Client: The target is a Fic family protein from Lactobacillus: MDLVKEYDRIVCESLCDKPGEIRSYPVRITGTDYKPGMPAIEKIEEVLQLAKEIDHPIKQGFYLFGHIARERWFNDGNKRTAQLVANHVFVQNNAAMLAVPVEERENFWHKLVEFYETGQQDDLNDFLYKTSIGIMPGGLTMEKTREIE

The starting minibinder is: MSELEKLEDKASKEKLELIKQGKGEEALKVFKELIDKLPEDQKKEMEKFYEWFKDFKEKYGDFKDHSDDMEIAFIAVMNHLKGLL

Modelled complex:
């Protein structure tokens, strides 16, 4: 948890209320009527513990991205923090880099809104993998990893 | 703090500032200079990430048009480098 909080402090700069603190008040997501519930420290710790059990770095990064971005653990910077945490997982495992090209940003937003409203992450993950993931040489791909038993 | 950790901290701050200013080629130069000072095994590992930044810029254009994504990518890579030192 301390690393995720530190990443939110970094991405918030001086523009966020209480950077790096787990939020204590409701927030809205611009462009959707979806309303995240209040975060609970016990739930966040459970998510982080379950993430350690995911044995594929791409799946682990997407799992953490989804929870941070949709549940909105912080007062602000949640999408940027989620993206940084996913990249942290990818880079630490020498697997990939994630960056959304500017020409894909509108499509990314539509996939995010669909994910926020439905809770279904598969279409978002497929979109990011296709448009925004660069696989490192010798790293695992989603196709190879999904076939590993 | 070791000399490599101090050098990494300085380079990380310089690269982030250059990206914010839209000076992506200079940011890549700073990153490459730091990588070149690593032991050979670690240098080879970090060169894959350097090539990714270079390829991204070639395919999608100047880092200033993608500054948030590049800042995020750079933070993750530099934190990884710190763990290698």
């Amino acid at each position: 948890m301390d690393l995720v909080k530190e990443y939110d402090r970094i991405v918030c700069e001086s523009l966020c209320d209480k950077p790096g603190e787990i939020r204590s008040y409701p927030v809205r997501i611009t462009g959707t009527d979806y309303k995240p519930g209040m975060p609970a420290i016990e739930k966040i710790e459970e998510v982080l513990q379950l993430a350690k059990e995911i044995d594929h770095p791409i799946k682990q990064g997407f799992y953490l991205f989804g929870h941070i971005a949709r549940e909105r653990w912080f007062n602000d910077g949640n999408k940027r923090t989620a993206q940084l945490v996913a990249n942290h997982v990818f880079v630490q495992n020498n697997a990939a880099m994630l960056a959304v090209p500017v020409e894909e940003r509108e499509n990314f937003w539509h996939k995010l809104v669909e994910f926020y409203e439905t809770g279904q992450q598969d279409d978002l993950n497929d979109f990011l993998y296709k448009t925004s993931i660069g696989i490192m040489p010798g790293g695992l791909t989603m196709e190879k990893t999904r076939e590993i038993e | 703090m070791s000399e490599l950790e101090k050098l990494e901290d300085k380079a990380s701050k310089e690269k982030l500032e250059l990206i914010k200013q839209g000076k992506g080629e200079e940011a890549l130069k700073v990153f490459k200079e730091l990588i070149d000072k690593l032991p050979e095994d670690q240098k080879k590992e970090m060169e894959k990430f350097y090539e990714w930044f270079k390829d991204f810029k070639e395919k999608y254009g100047d880092f200033k048009d993608h500054s948030d994504d590049m800042e995020i990518a750079f933070i993750a890579v530099m934190n990884h480098l710190k763990g290698l030192l």

Consultant: All structures and binding outcomes here are computed predictions, not measurements.

Client: What happens with binder substitutions E45V and D69N?

Consultant: E45, in helix 3, grazes target N94. D69, in helix 4, rests on target A99 and hydrogen-bonds to Q83 and the V100 backbone. The pair scores far below the start, which remains the current lead. No reliable pose emerges, so contacts cannot explain why.

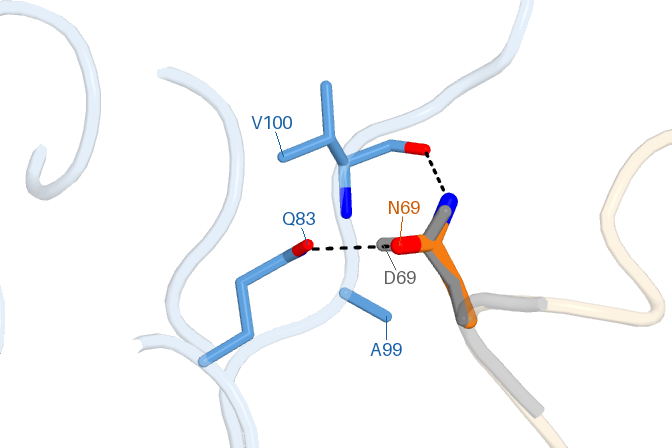
Binder D69N beside target Q83, A99 and V100, with the old side chain gray, the new one orange and the target blue. Only one of the repeated predictions is pictured each time, with dashes for its possible hydrogen bonds; the description keeps to bonds found in a majority of the models.

Client: How about F49V with D69A?

Consultant: F49, in helix 3, lies against target V91, M97 and M136, while D69 bonds to target Q83 and V100. The calculation strongly disfavors this step. The binder's placement becomes uncertain. Valine may underfill the hydrophobic patch, and alanine's side chain cannot hydrogen-bond.

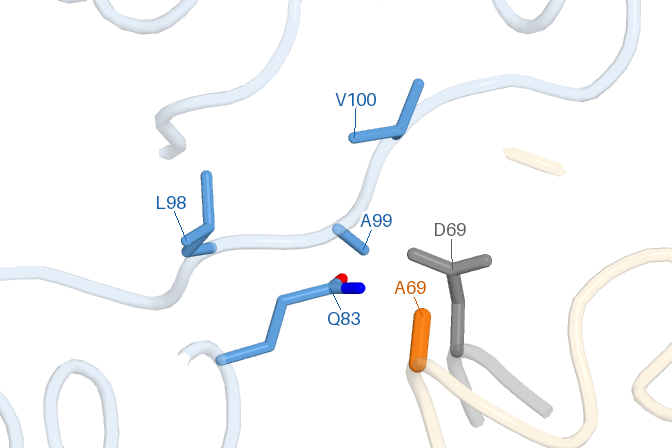
Binder D69A with target Q83, L98, A99 and V100.

Client: And D65V with N79F?

Consultant: Loop residue D65 brushes target V102 and R105, and N79, in helix 4, hydrogen-bonds to target Y7. This variant is expected to be a much weaker binder. It has no dependable pose; perhaps one or both sites need a polar side chain.

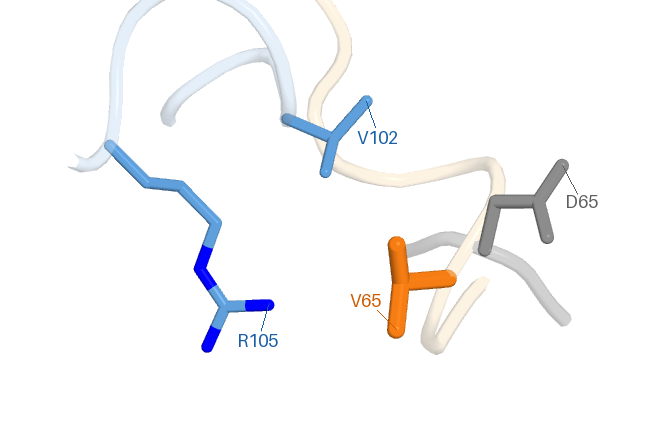
Binder D65V, laid onto the earlier pose, near target V102 and R105.

Client: What do K48S and D69P do?

Consultant: K48, in helix 3, leans on target P137 and bonds to its backbone; D69 bonds to target Q83 and V100. The step is far inferior by the score. S48 only skims target M136 and P137, and P69 keeps just target A99. Lost hydrogen bonds are a likely cause.

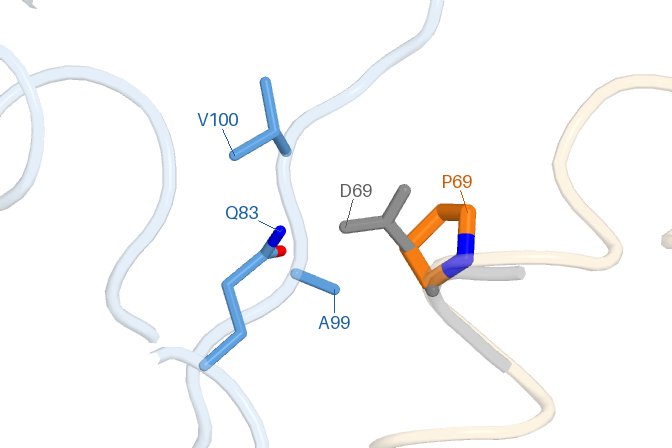
Binder D69P with target Q83, A99 and V100.

Client: What about E45Q and I72Y?

Consultant: E45 lightly meets target N94, while I72, in helix 4, nestles among target R80, Q83 and L84. The pair is predicted to be highly deleterious. No trustworthy complex results, possibly because tyrosine is too bulky for the isoleucine's space.

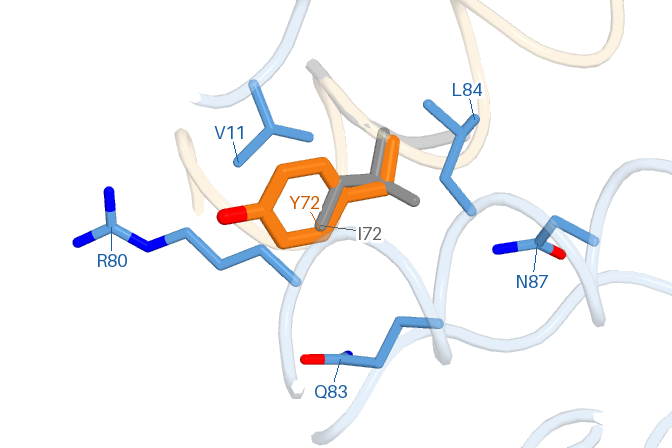
Binder I72Y among target R80, Q83, L84 and N87.

Client: And W52V with H66G?

Consultant: W52, in helix 3, covers target M97, A99 and M136. Loop residue H66 meets target P101 and V102, bonding to the latter's backbone. The variant scores far below the current lead. V52 touches target M97, G134 and M136, and G66 merely grazes target R105. Binder F53 and F56 reach target M97, but apparently cannot make up for the missing rings.

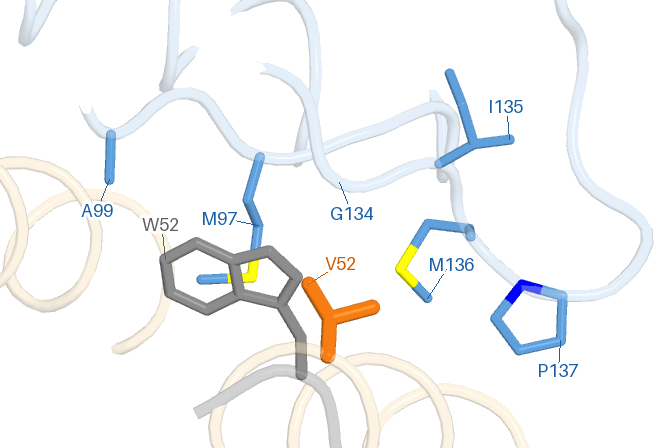
Binder W52V with target M97, A99, G134 and M136.

Client: How do K48Q and D68S fare?

Consultant: K48 holds target P137, and D68, in helix 4, forms a salt bridge with target R80. The result is expected to be a weaker binder. Both new residues make only glancing contact, and binder E71 also loses its bridge to R80. Leaving that arginine without acidic partners plausibly contributes.

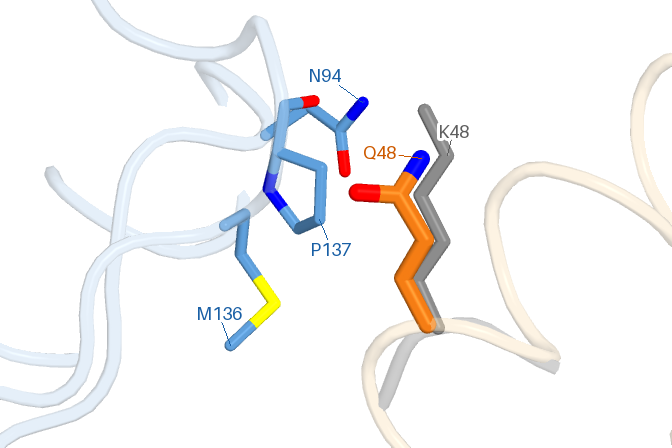
Binder K48Q near target N94, M136 and P137.

Client: What of the neighbors I72N and A73N?

Consultant: I72 sits against target R80, Q83 and L84; A73 scarcely reaches target N87 and M97. This step is heavily disfavored by the calculation. N72 retains only target L84, and the salt bridges to R80 disappear. N73 gains packing on target M97 and a bond to the L98 backbone, probably too little to repay those losses.

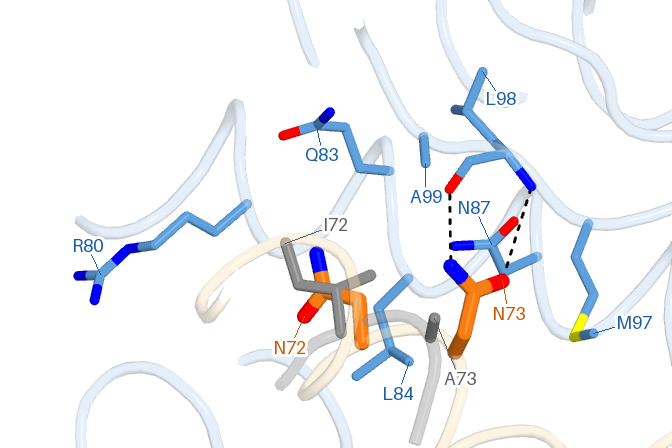
Binder I72N and A73N with target R80, L84, M97 and L98.

Client: And W52Y with I72M?

Consultant: W52 spans target M97, A99 and M136, and I72 adjoins target R80, Q83 and L84. By the score, the pair is far inferior. The pose is unresolved, but the result suggests that shape matters at one or both sites, beyond aromatic or hydrophobic character.

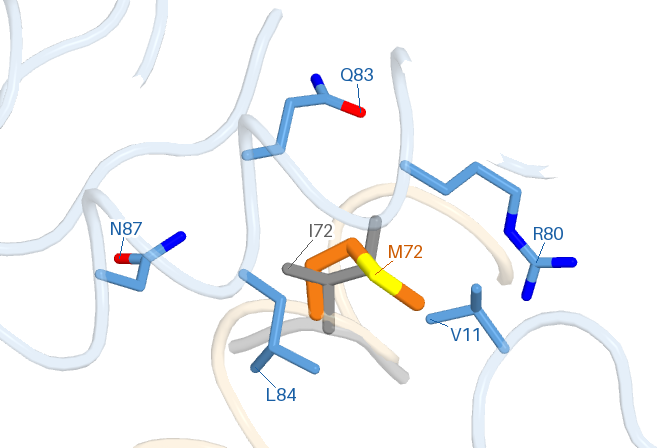
Binder I72M among target R80, Q83, L84 and N87.

Client: What follows from Y60R and A76G?

Consultant: Y60, in helix 3, lies on target P101 and E103; A76, in helix 4, abuts target N87. The step is predicted to be strongly deleterious. No convincing pose is found. Arginine may replace the ring poorly against proline, and glycine may loosen the helix.

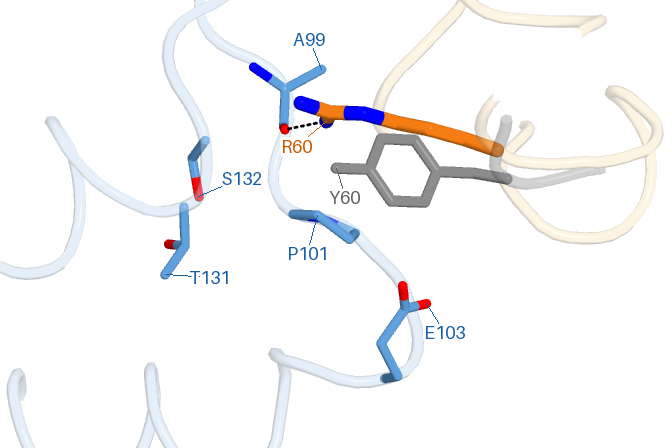
Binder Y60R near target A99, P101 and E103.

Client: How about D65E with H80K?

Consultant: D65 brushes target V102 and R105, while binder H80, in helix 4, rests on target V91 and Q92. This variant scores above the start and becomes the current lead. E65 bonds through its backbone to target R105. K80 keeps target V91 and hydrogen-bonds to N94, which binder E45 now also engages. The added polar contacts may explain the gain, though neither substitution can be credited alone.

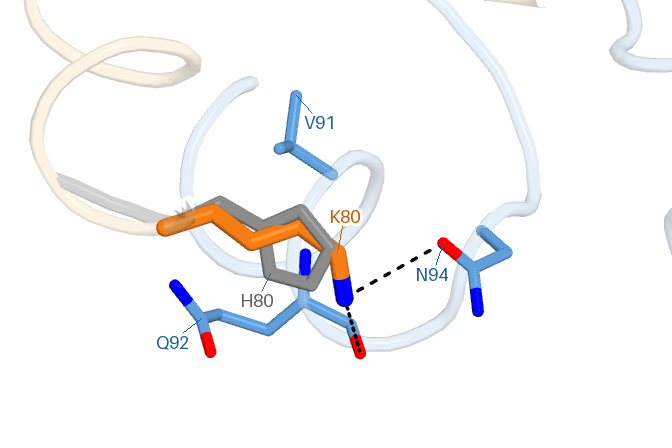
Binder H80K with target V91, Q92 and N94.

Client: From that lead, what do F49I and E65L give?

Consultant: F49 covers target V91, M97 and M136, and E65 has its backbone bond to target R105. A much weaker binder is expected. Its placement is unreliable; isoleucine may lack the ring's reach, or leucine may suit the loop poorly.

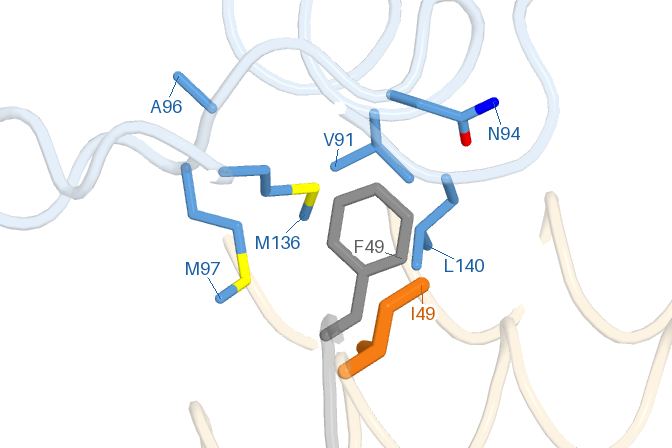
Binder F49I with target V91, N94, M97 and M136.

Client: And K15M with A27F?

Consultant: K15, in helix 1, and A27, in helix 2, have no lasting target contact. The calculation strongly disfavors the pair. Neither new residue engages the target, yet the binder adopts a different pose. Direct contacts don't explain this; a bulky phenylalanine might disturb the binder's own fold.

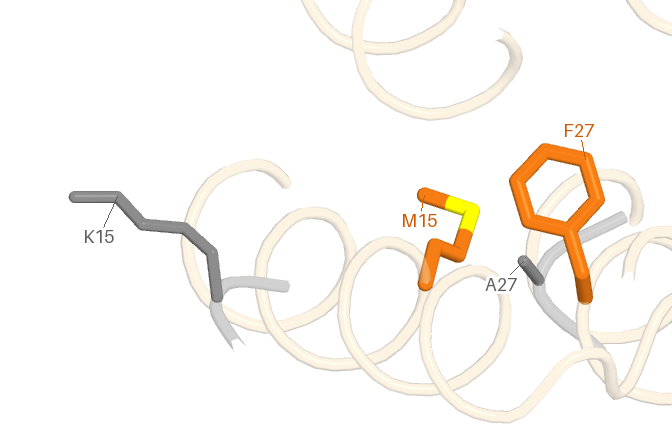
Binder K15M and A27F, with the old binder laid onto the new pose and no target residue close enough to draw.

Client: What about K15R with D69N?

Consultant: K15 has no steady target partner. D69 contacts target Q83, A99 and V100, and in this lead also forms a salt bridge with R105. The step is predicted to be deleterious. R15 stays unengaged, and N69 keeps the hydrogen bonds but loses the bridge, while binder E65 also releases R105. The negative charge may therefore matter.

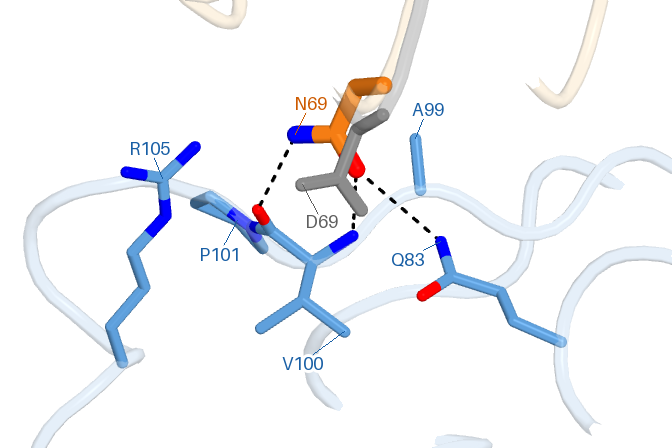
Binder D69N with target Q83, A99, V100 and R105.

Client: How do E14H and Y60V fare?

Consultant: E14, in helix 1, makes no persistent target contact; Y60 lies on target P101 and E103. They score far below the current lead. H14 remains unengaged, V60 meets target A99 instead, and the pose shifts, with binder K48 leaving target P137. The tyrosine ring probably helps position helix 3.

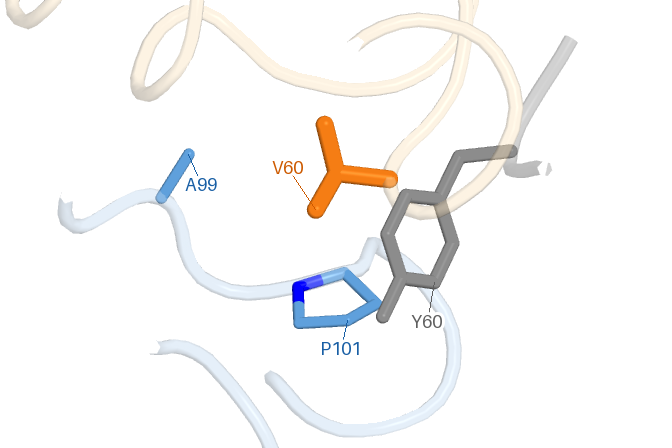
Binder Y60V near target A99 and P101, with the old binder laid onto the new pose.

Client: And F49V with E65P?

Consultant: F49 occupies the target's V91, M97 and M136 patch, and E65 bonds to target R105. The variant is far inferior by the score. No pose is credible. Valine may leave a gap, and proline may constrain the loop awkwardly.

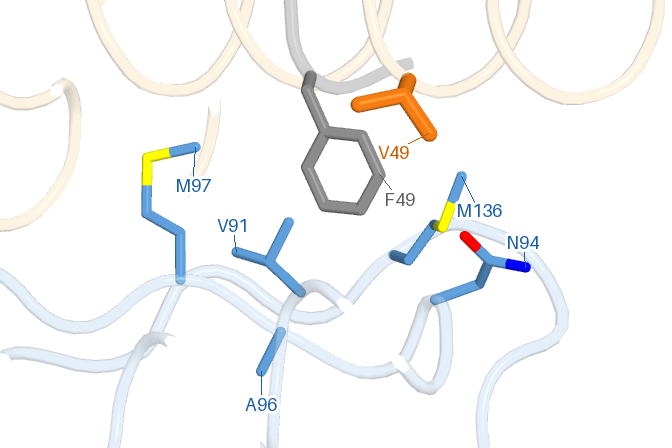
Binder F49V with target V91, N94, M97 and M136.

Client: What happens with M1I and W52T?

Consultant: M1, at the binder's tip, has no regular target contact, whereas W52 covers target M97, A99 and M136. The step is predicted to be highly deleterious. I1 is likewise unengaged, and T52 keeps both methionines but loses A99. The pose shifts and binder I75 leaves target Y7, suggesting that the large ring helps seat the whole binder.

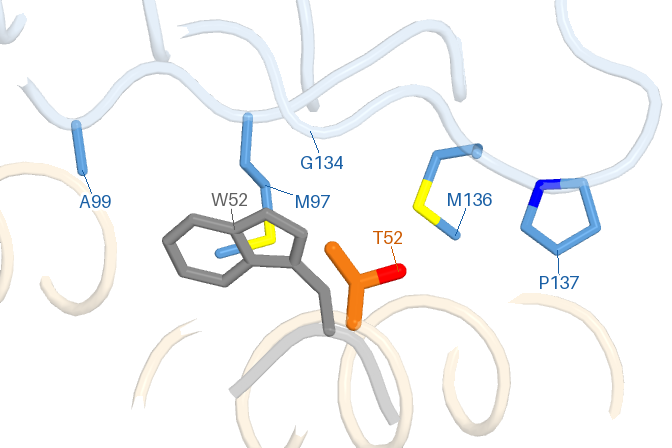
Binder W52T with target M97, A99, G134 and M136.

Client: What about K15L with K80H?

Consultant: K15 lacks a stable target contact; K80 touches target V91 and bonds to N94. The calculation favors this step, making it the current lead. The restored H80 lies against target V91 and Q92 and hydrogen-bonds to Q92, while binder F53 gains target M97. L15 remains unengaged but might stabilize the binder's fold. The step cannot separate these effects.

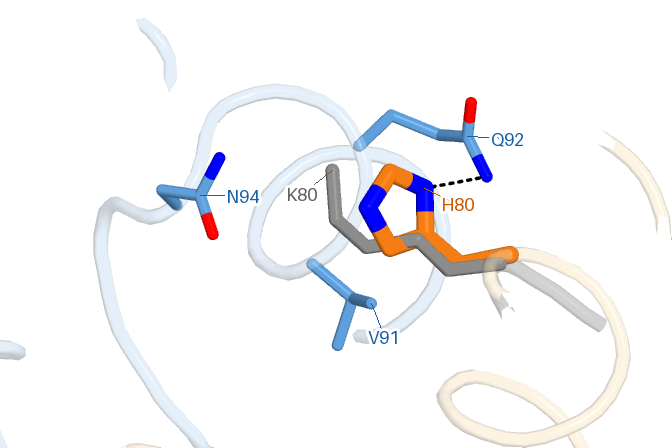
Binder K80H with target V91, Q92 and N94.

Client: And Y60Q with A76M?

Consultant: Y60 rests on target P101 and E103, and A76 on target N87. This is expected to be a much weaker binder than the current lead. Its pose is indeterminate. Glutamine lacks the ring, and methionine may crowd a site sized for alanine.

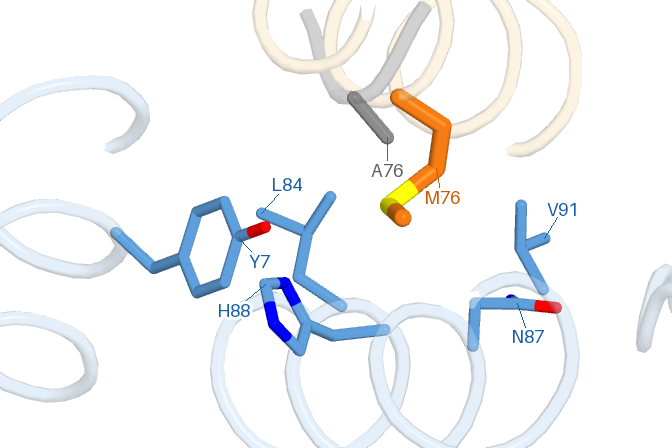
Binder A76M near target L84, N87, H88 and V91.

Client: Which design is best overall?

Consultant: It carries K15L and D65E, with position 80 back to histidine, and scores far above the start: MSELEKLEDKASKELLELIKQGKGEEALKVFKELIDKLPEDQKKEMEKFYEWFKDFKEKYGDFKEHSDDMEIAFIAVMNHLKGLL

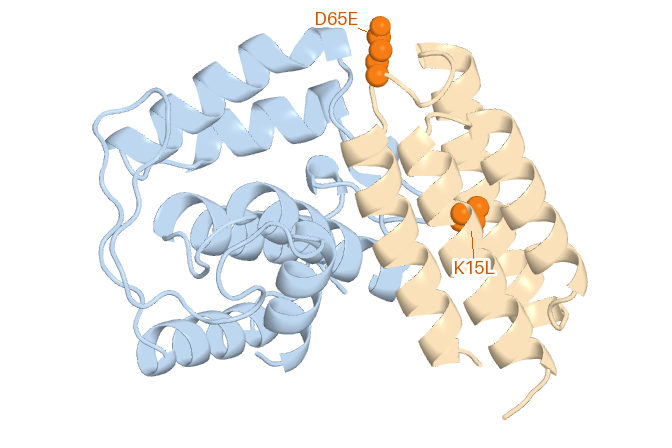
The final complex, with the target pale blue, the binder pale orange, and binder L15 and E65 as orange spheres.

Client: What does this target want from a binder?

Consultant: The predictions favor large aromatic side chains along helix 3: F49 and W52 over target M97 and M136, supported by F53 and F56, with Y60 on target P101. On helix 4 they favor branched hydrophobic I72 beside I75 at target L84, and small A76 at target N87.

Around that packing, they favor acidic D68 and E71 facing target R80, D69 bonding to target Q83 and V100, and hydrogen bonds from E45, N79 and H80 to target N94, Y7 and Q92, respectively. In the loop, E65 and H66 engage target R105 and V102.

They disfavor variants that shrink the aromatics, neutralize D68 or D69, reshape I72, resize A76 or put a nonpolar residue at 65. Even substitutions outside the interface can alter the modelled pose. Because every step pairs substitutions, each single-position preference remains an inference.